Interviewer: What is the target, and where is its site?

Designer: It is a DUF4166 domain-containing protein from Gammaproteobacteria, possibly just one domain of it. The site spans several strands and nearby loops, mixing charged and aromatic side chains.

Interviewer: The target sequence is: MSMEQRKAVIEKALGDKWNKLDSIIKLHYGLKPGRDAQLHLRGTMNEVYHSRIGKLFLIPGRIFGALVPYKGMAIPTEVRNWTSRGNKQAMYWHRRLFFPGKDPVIFRSKMECVGKNEIFEYVNYGMGIRLQTHAQNNALHFRSLGYVWKVGPFTLRIPNWAILGDAEIIEKAVSDRELFVDFNMVHPLFGKTFSYSGKFVIGKVIENERAKV

The starting binder, a nanobody numbered sequentially along its chain, is: EVQLLESGGGLVQPGGSLRLSCAASGRTDSILYMGWFRQAPGKGREFVATIFVEDGTTYYGDSVKGRFTISRDNSKNTAYLQMNSLRAEDTAVYYCAAELDNYDDKNFFKDYDYWGQGTQVTVSS

Modelled complex:
Amino acid sequence: MSMEQRKAVIEKALGDKWNKLDSIIKLHYGLKPGRDAQLHLRGTMNEVYHSRIGKLFLIPGRIFGALVPYKGMAIPTEVRNWTSRGNKQAMYWHRRLFFPGKDPVIFRSKMECVGKNEIFEYVNYGMGIRLQTHAQNNALHFRSLGYVWKVGPFTLRIPNWAILGDAEIIEKAVSDRELFVDFNMVHPLFGKTFSYSGKFVIGKVIENERAKV
Amino acid sequence: EVQLLESGGGLVQPGGSLRLSCAASGRTDSILYMGWFRQAPGKGREFVATIFVEDGTTYYGDSVKGRFTISRDNSKNTAYLQMNSLRAEDTAVYYCAAELDNYDDKNFFKDYDYWGQGTQVTVSS
Repeated sequence: MSMEQRKAVIEKALGDKWNKLDSIIKLHYGLKPGRDAQLHLRGTMNEVYHSRIGKLFLIPGRIFGALVPYKGMAIPTEVRNWTSRGNKQAMYWHRRLFFPGKDPVIFRSKMECVGKNEIFEYVNYGMGIRLQTHAQNNALHFRSLGYVWKVGPFTLRIPNWAILGDAEIIEKAVSDRELFVDFNMVHPLFGKTFSYSGKFVIGKVIENERAKV
Repeated sequence: EVQLLESGGGLVQPGGSLRLSCAASGRTDSILYMGWFRQAPGKGREFVATIFVEDGTTYYGDSVKGRFTISRDNSKNTAYLQMNSLRAEDTAVYYCAAELDNYDDKNFFKDYDYWGQGTQVTVSS
């Protein structure tokens, strides 16, 4: 089987527009599903914010592994992205946040391309968020399209306004080795419900050629 | 499978020092993080320290930062927790934990893959 046809998740979603992204962003999102590979980022969430209304949704969201229930400034954060020979479609995310006076918070998801300019990010218990993605000004942009919850044979669609509102995420280069991430959720009725921003230093891609059964 | 065995616990006076060890056996070449947690009677489990095996980067809970040091001996697959300037509030059962470099989808949502049985540390005059 030829390796030349395997593409990264965001590369599949953006098509030719993938080549418009800064090289560090292509490095971050460049892991190819179907291989055992990983990438680590280290940085600081300069601000993690939630409103009082947003707090009510964060507790249930944390049960699903979707959202961070704390707020703060200058929060040390590690991100592990990885792919697996056992899944030819997904790139995985482990985010570990070190809030003062708390146990580390681990946020987990997996990301798949589900169509042109569309990503599905899965969290625990059959929940996921649909994201529209595009390249603009050499930066990677995501915008929420709604949530999906798969319960047995049924698929439930949940609009953004029923939860925390519309999400916008921007990831852009700061330097050859640093990324900046800006994430905001704004509810049409309640205003800003959640946000964070931060800078991250990107590490090297580590590939494991040994089969893991 | 990884098995974790803690040792080095005991009784120590306030201001004293103690060194915990956590020996890992089994599939140890897949370990990504090793860490320590503690649980005092009637309280929830509290994060103490973790070390990232790949580059040795360490993180500490606020209550122990500056007093405790986590380290690892790669040749022995053993993590150490050096506890200095011990206080009565450090009294707890200390647990070693390990997270594997796991590419398997079925364990994706677990916090830590393996835990030791714990070792008691008592700080008392």

How should I read the outcomes?

Designer: All structures and binding effects here are computed predictions, not measurements. Each candidate mutates the reference, the best binder so far, and is compared with it.

Interviewer: The first candidate has E54P in CDR2 and D101P in CDR3. E54 grazes target H40 and I206, while D101 hydrogen-bonds to target Q38.

Designer: Predicted affinity increases sharply, making this the reference. P54 has no steady contact and P101 only brushes target Q38 and R80. Binder N102 gains a backbone hydrogen bond to R80 and packs against target W82, though other CDR3 hydrogen bonds disappear. The prolines may favor useful loop shapes, but their effects can't be separated.

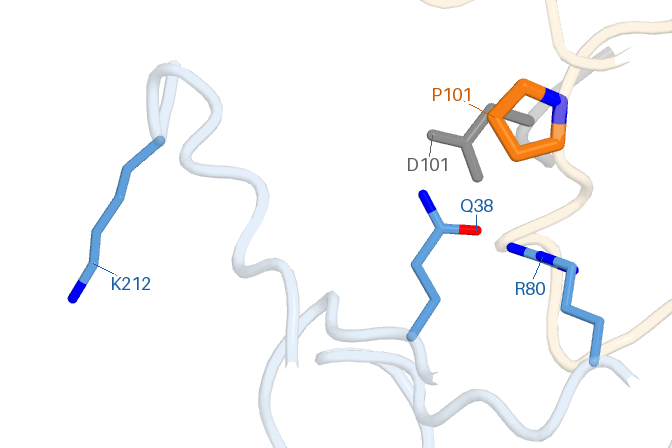
D101P near target Q38 and R80, with the old side chain gray, the new one orange and target residues blue. Dashes in these pictures mark polar contacts in a single prediction; some don't hold up in repeat predictions, and the text doesn't count them.

Interviewer: What about P54V, P101R and D113Y? P101 lightly touches target Q38 and R80, while P54 and CDR3's D113 lack steady partners.

Designer: Predicted affinity decreases sharply. R101 lies against target R80, and Y113 reaches target R96 and I106. However, binder N102 loses its new contacts and binder Y103 its hydrogen bond to target Q38, suggesting this combination unsettles CDR3.

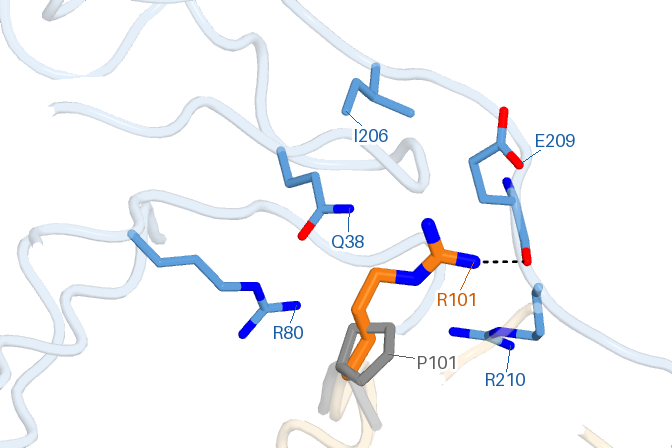
P101R with target Q38, R80 and E209.

Interviewer: Suppose D113Y comes with D55S, where CDR2's D55 forms a salt bridge with target R42?

Designer: There is a decrease in predicted affinity. S55 finds no steady partner, Y113 only skims target R96 and I106, and binder Y33 loses its hydrogen bond to target E78. The salt bridge seems to go uncompensated here.

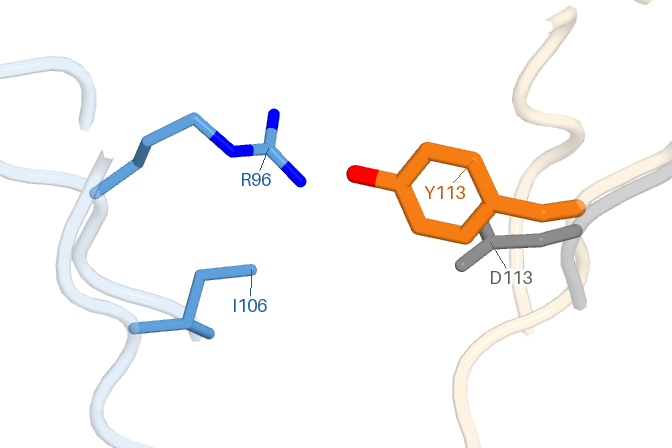
D113Y beside target R96 and I106.

Interviewer: Next are P54D, P101D and Y103F, replacing both prolines. In CDR3, Y103 packs against target D36, A37 and N208 and hydrogen-bonds to Q38 and, through its backbone, S84.

Designer: Predicted affinity decreases by a wide margin, although D101 forms a salt bridge with target R80. F103 packs against target W82 but lacks the hydroxyl for Q38, and binder N102 loses its contacts. Those losses probably outweigh the new charge pair.

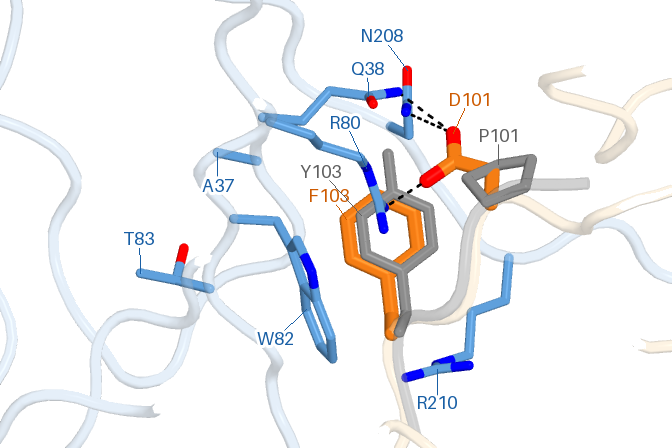
Y103F and P101D near target Q38, R80 and W82.

Interviewer: And P54V, T57S and Y112N? CDR2's T57 packs against and hydrogen-bonds to target R42, while P54 and CDR3's Y112 have no steady contacts.

Designer: The decrease in predicted affinity is large, with no reliable binding arrangement emerging. Contacts can't explain it, though residues without partners may still support loop shape.

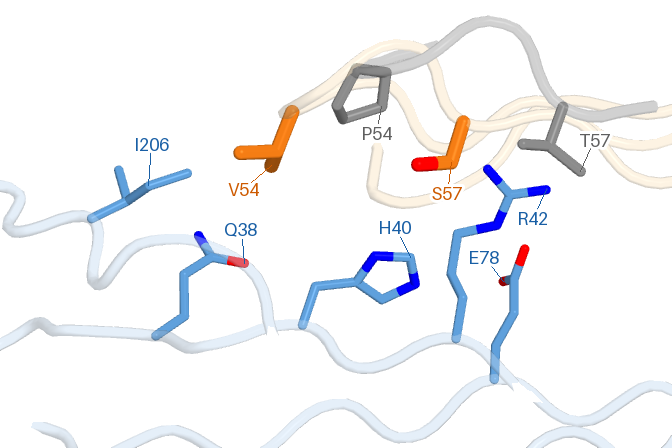
T57S and P54V with target H40, R42 and I206.

Interviewer: Consider Y33F, E99D and F109D. CDR1's Y33 hydrogen-bonds to target E78 and packs against R96. In CDR3, E99 forms a salt bridge with R96, and F109 rests on target R108 and N124.

Designer: Predicted affinity decreases steeply, and the binder shifts. F33 touches E78 without hydrogen bonding, D99 pairs with target R80 and R96, and D109 hardly reaches R108. Extra charge pairing apparently can't replace the lost aromatic packing and hydrogen bonds.

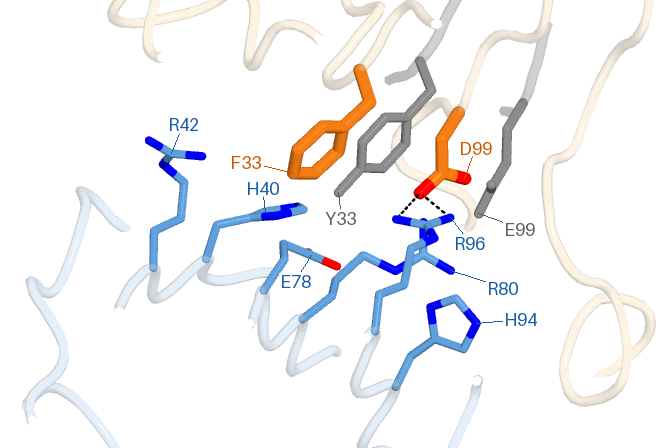
Y33F and E99D near target E78, R80 and R96.

Interviewer: How about Y103F, F108L and K110Y, all in CDR3? Y103 bonds to target Q38 and S84, and binder K110 has no steady partner. F108 nestles among target W82, Y92, R108, S109, K110 and Y122.

Designer: This brings a large decrease in predicted affinity and no trustworthy pose. Leucine may fill the phenylalanine's niche poorly, but the other mutations could contribute.

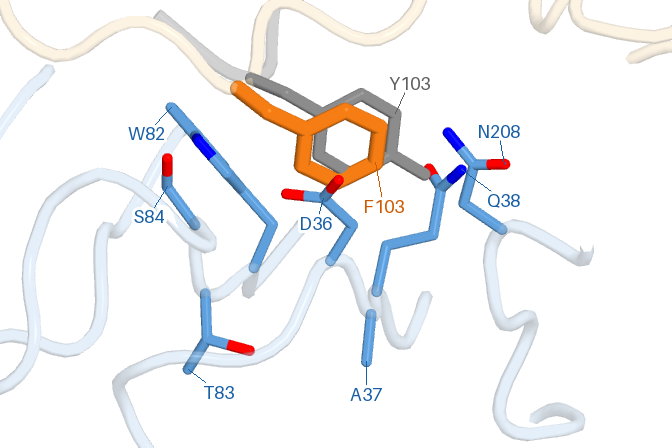
Y103F with target Q38, W82 and S84.

Interviewer: What if Y103D replaces that tyrosine beside target D36, A37 and Q38, while D113Y changes the unpartnered aspartate?

Designer: Predicted affinity decreases greatly. Binder D103 forms a salt bridge with target R80 and hydrogen-bonds to W82, but Y113 makes only glancing contact. Binder L32, Y59 and N102 each lose a contact, so the local gain may cost fit elsewhere.

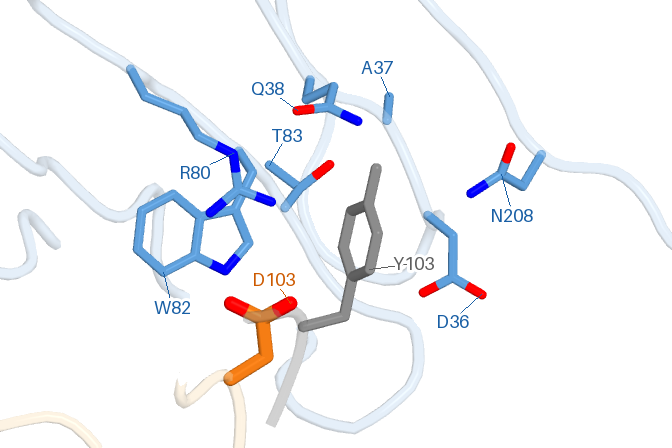
Y103D near target Q38, R80 and W82.

Interviewer: Now Y103D comes with L32E and P101R. CDR1's L32 packs against target H40, P101 brushes Q38 and R80, and Y103 still bonds to Q38 and S84.

Designer: Predicted affinity increases, and all three mutations enter the reference. Binder D103 pairs with target R80, which E32 grazes. R101 sits near R80 despite their like charges and forms a salt bridge with target E209. Binder R27 also reaches target V213. The acids may offset the arginines' repulsion, which could explain why P101R and Y103D fare better together than in their earlier combinations.

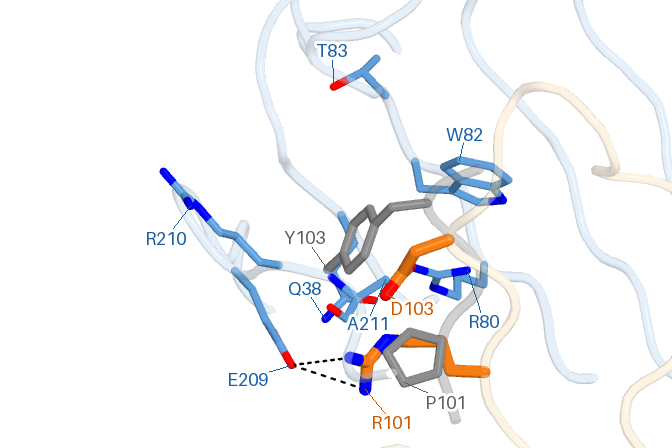
Y103D and P101R with target R80, E209 and A211.

Interviewer: What follows from Y33T and D105S? Y33 packs against target R96. CDR3's D105 touches target W82, G86 and Y92 and hydrogen-bonds to S84.

Designer: A large decrease in predicted affinity, with the pose left uncertain. Losing a ring and a charge may weaken separate patches, but neither mutation is tested alone.

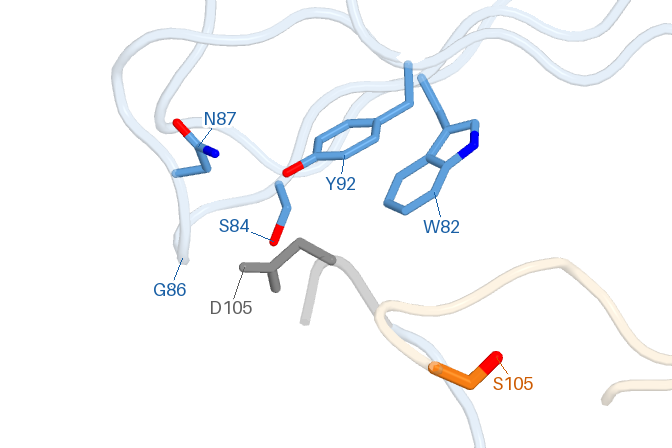
D105S overlaid on the reference pose, near target W82, S84 and Y92.

Interviewer: Take R27N, F52L and R101K. CDR1's R27 bonds to the backbone of target V213, CDR2's F52 packs against target H40, and R101 contacts R80 and E209.

Designer: Predicted affinity decreases sharply as the binder moves. L52 still touches H40, but N27 and K101 lack steady partners, and binder D55 loses target R42. Keeping a positive charge at 101 appears insufficient in this combination.

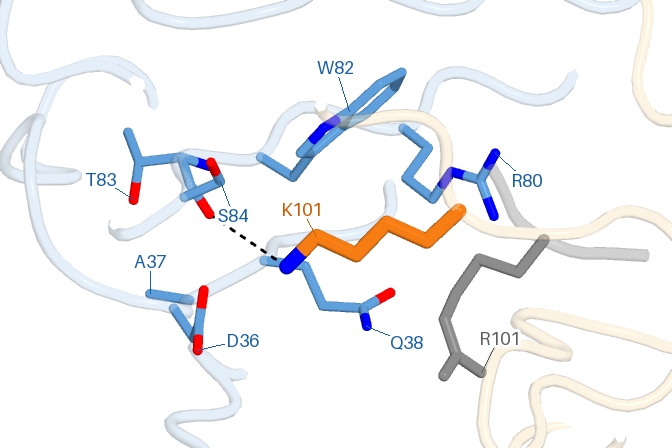
R101K near target Q38, R80 and W82.

Interviewer: Then F52Y, D55S and D113Y? F52 rests on target H40, D55 pairs with R42, and D113 has no steady contact.

Designer: Here predicted affinity increases, giving a new reference. The pose shifts, and Y52 hydrogen-bonds to target Q38 while packing against H40 and R80. Y113 settles onto target P104 and I106, S55 grazes I206, and binder R27 releases V213. D55S with D113Y fared worse earlier, so the new hydroxyl at 52 plausibly helps, although the surrounding sequence also differs.

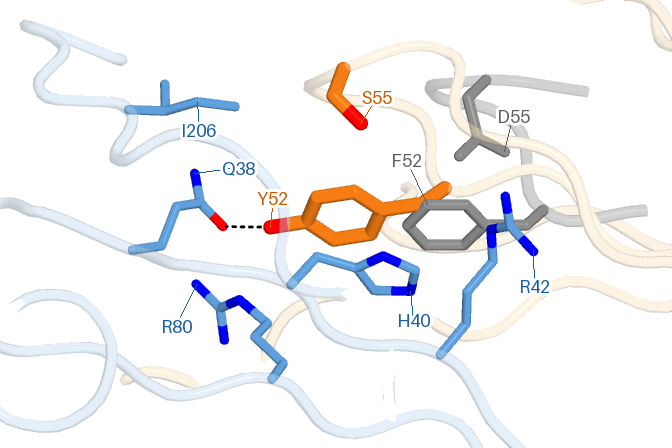
F52Y and D55S with target Q38, H40, R42 and R80.

Interviewer: How do E32L, E99Y and R101E fare? E32 now forms a salt bridge with target R80, which R101 also touches. E99 pairs with target R96 and R108 and hydrogen-bonds to H94.

Designer: They give a steep decrease in predicted affinity. L32 keeps only packing with R80, and E101 scarcely reaches it. Y99 hydrogen-bonds to H94 and R108 but carries no charge. Losing the salt bridges to this arginine-rich surface is a likely cause.

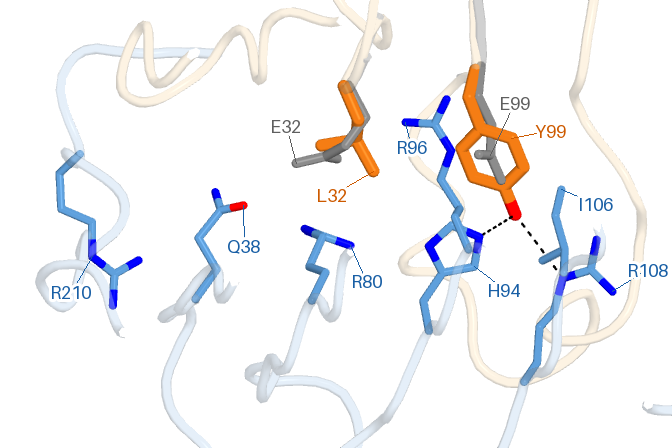
E99Y and E32L near target R80, H94, R96 and R108.

Interviewer: In CDR2, what about Y52G, S55L and Y59I? Y52 contacts target Q38, H40 and R80, and S55 grazes I206. Y59 lies across target R42, G43, P76 and E78, hydrogen-bonding to T44 and the G43 backbone.

Designer: Predicted affinity decreases greatly. L55 packs against I206, but G52 has no steady contact and I59 retains only R42 and E78. The tyrosines probably supply a breadth of packing and hydrogen bonding that these replacements can't.

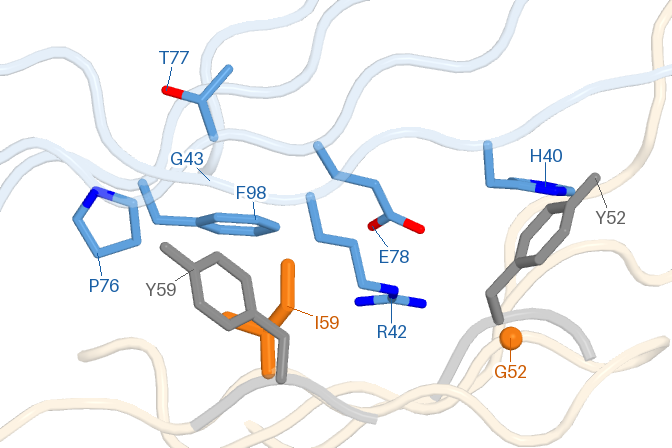
Y59I and Y52G with target H40, R42, P76 and E78.

Interviewer: And T57S, D103Y and Y113D? T57 packs against target H40 and R42, binder D103 pairs with target R80 and touches W82, and Y113 covers target P104 and I106.

Designer: Predicted affinity decreases. Y103 regains its hydrogen bond to target Q38 but forfeits the salt bridge, while S57 and D113 make only faint contacts. Thinner packing and weaker charge matching may both contribute.

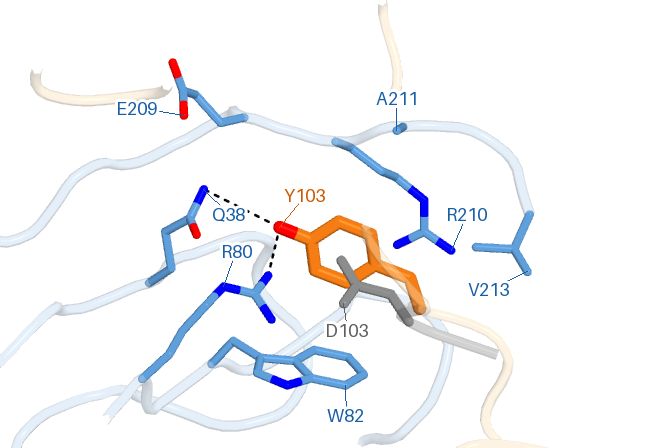
D103Y near target Q38, R80 and W82.

Interviewer: What happens with F108D, D111V and Y113R in CDR3? F108 packs against target Y92, R108, S109 and K110. D111 pairs with R108 and touches target I106, and Y113 covers P104 and I106.

Designer: The result is a large decrease in predicted affinity, and no dependable pose. Removing two rings and a salt bridge probably undermines this patch.

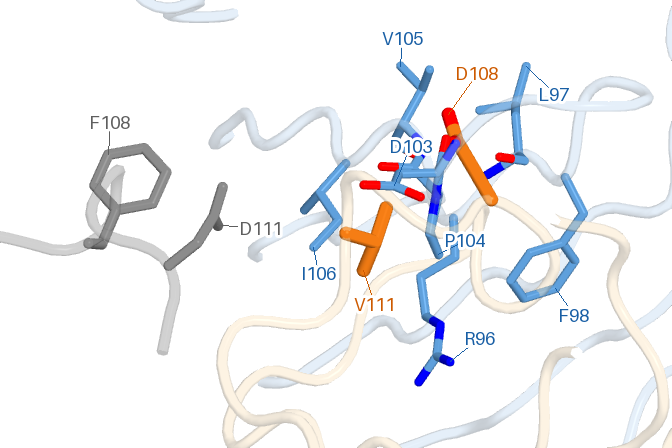
F108D and D111V overlaid on the reference pose, with target R96, P104 and I106 drawn.

Interviewer: Which design comes out best overall?

Designer: The one carrying L32E, F52Y, E54P, D55S, D101R, Y103D and D113Y. Its modeled interface is confident, and its predicted affinity is far above the start's. Its sequence is: EVQLLESGGGLVQPGGSLRLSCAASGRTDSIEYMGWFRQAPGKGREFVATIYVPSGTTYYGDSVKGRFTISRDNSKNTAYLQMNSLRAEDTAVYYCAAELRNDDDKNFFKDYYYWGQGTQVTVSS

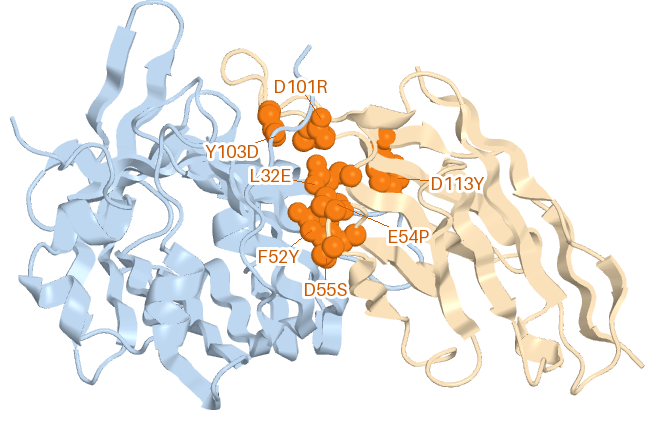
The final complex, target pale blue and binder pale orange, with side chains that differ from the start as orange spheres.

Interviewer: So what does this target want from a binder?

Designer: The predictions favor acids facing its basic residues: binder E32 and D103 at target R80, E99 at R96 and R108, D111 at R108, and D105 at K110.

They also favor aromatic packing. Binder Y52 and Y59 add hydrogen bonds at target Q38 and at G43 and T44, while Y33 covers H40, E78 and R96. Binder F108 and F109 lie around target R108, Y113 covers P104 and I106, and framework F37 and F47 meet target F98. Binder P54 and R101 appear worth keeping, the arginine with acidic neighbors.

They argue against shrinking those rings, stripping those acids, or adding a salt bridge at the expense of surrounding fit. Since every candidate combines mutations, these preferences apply more firmly to the set than to any single position.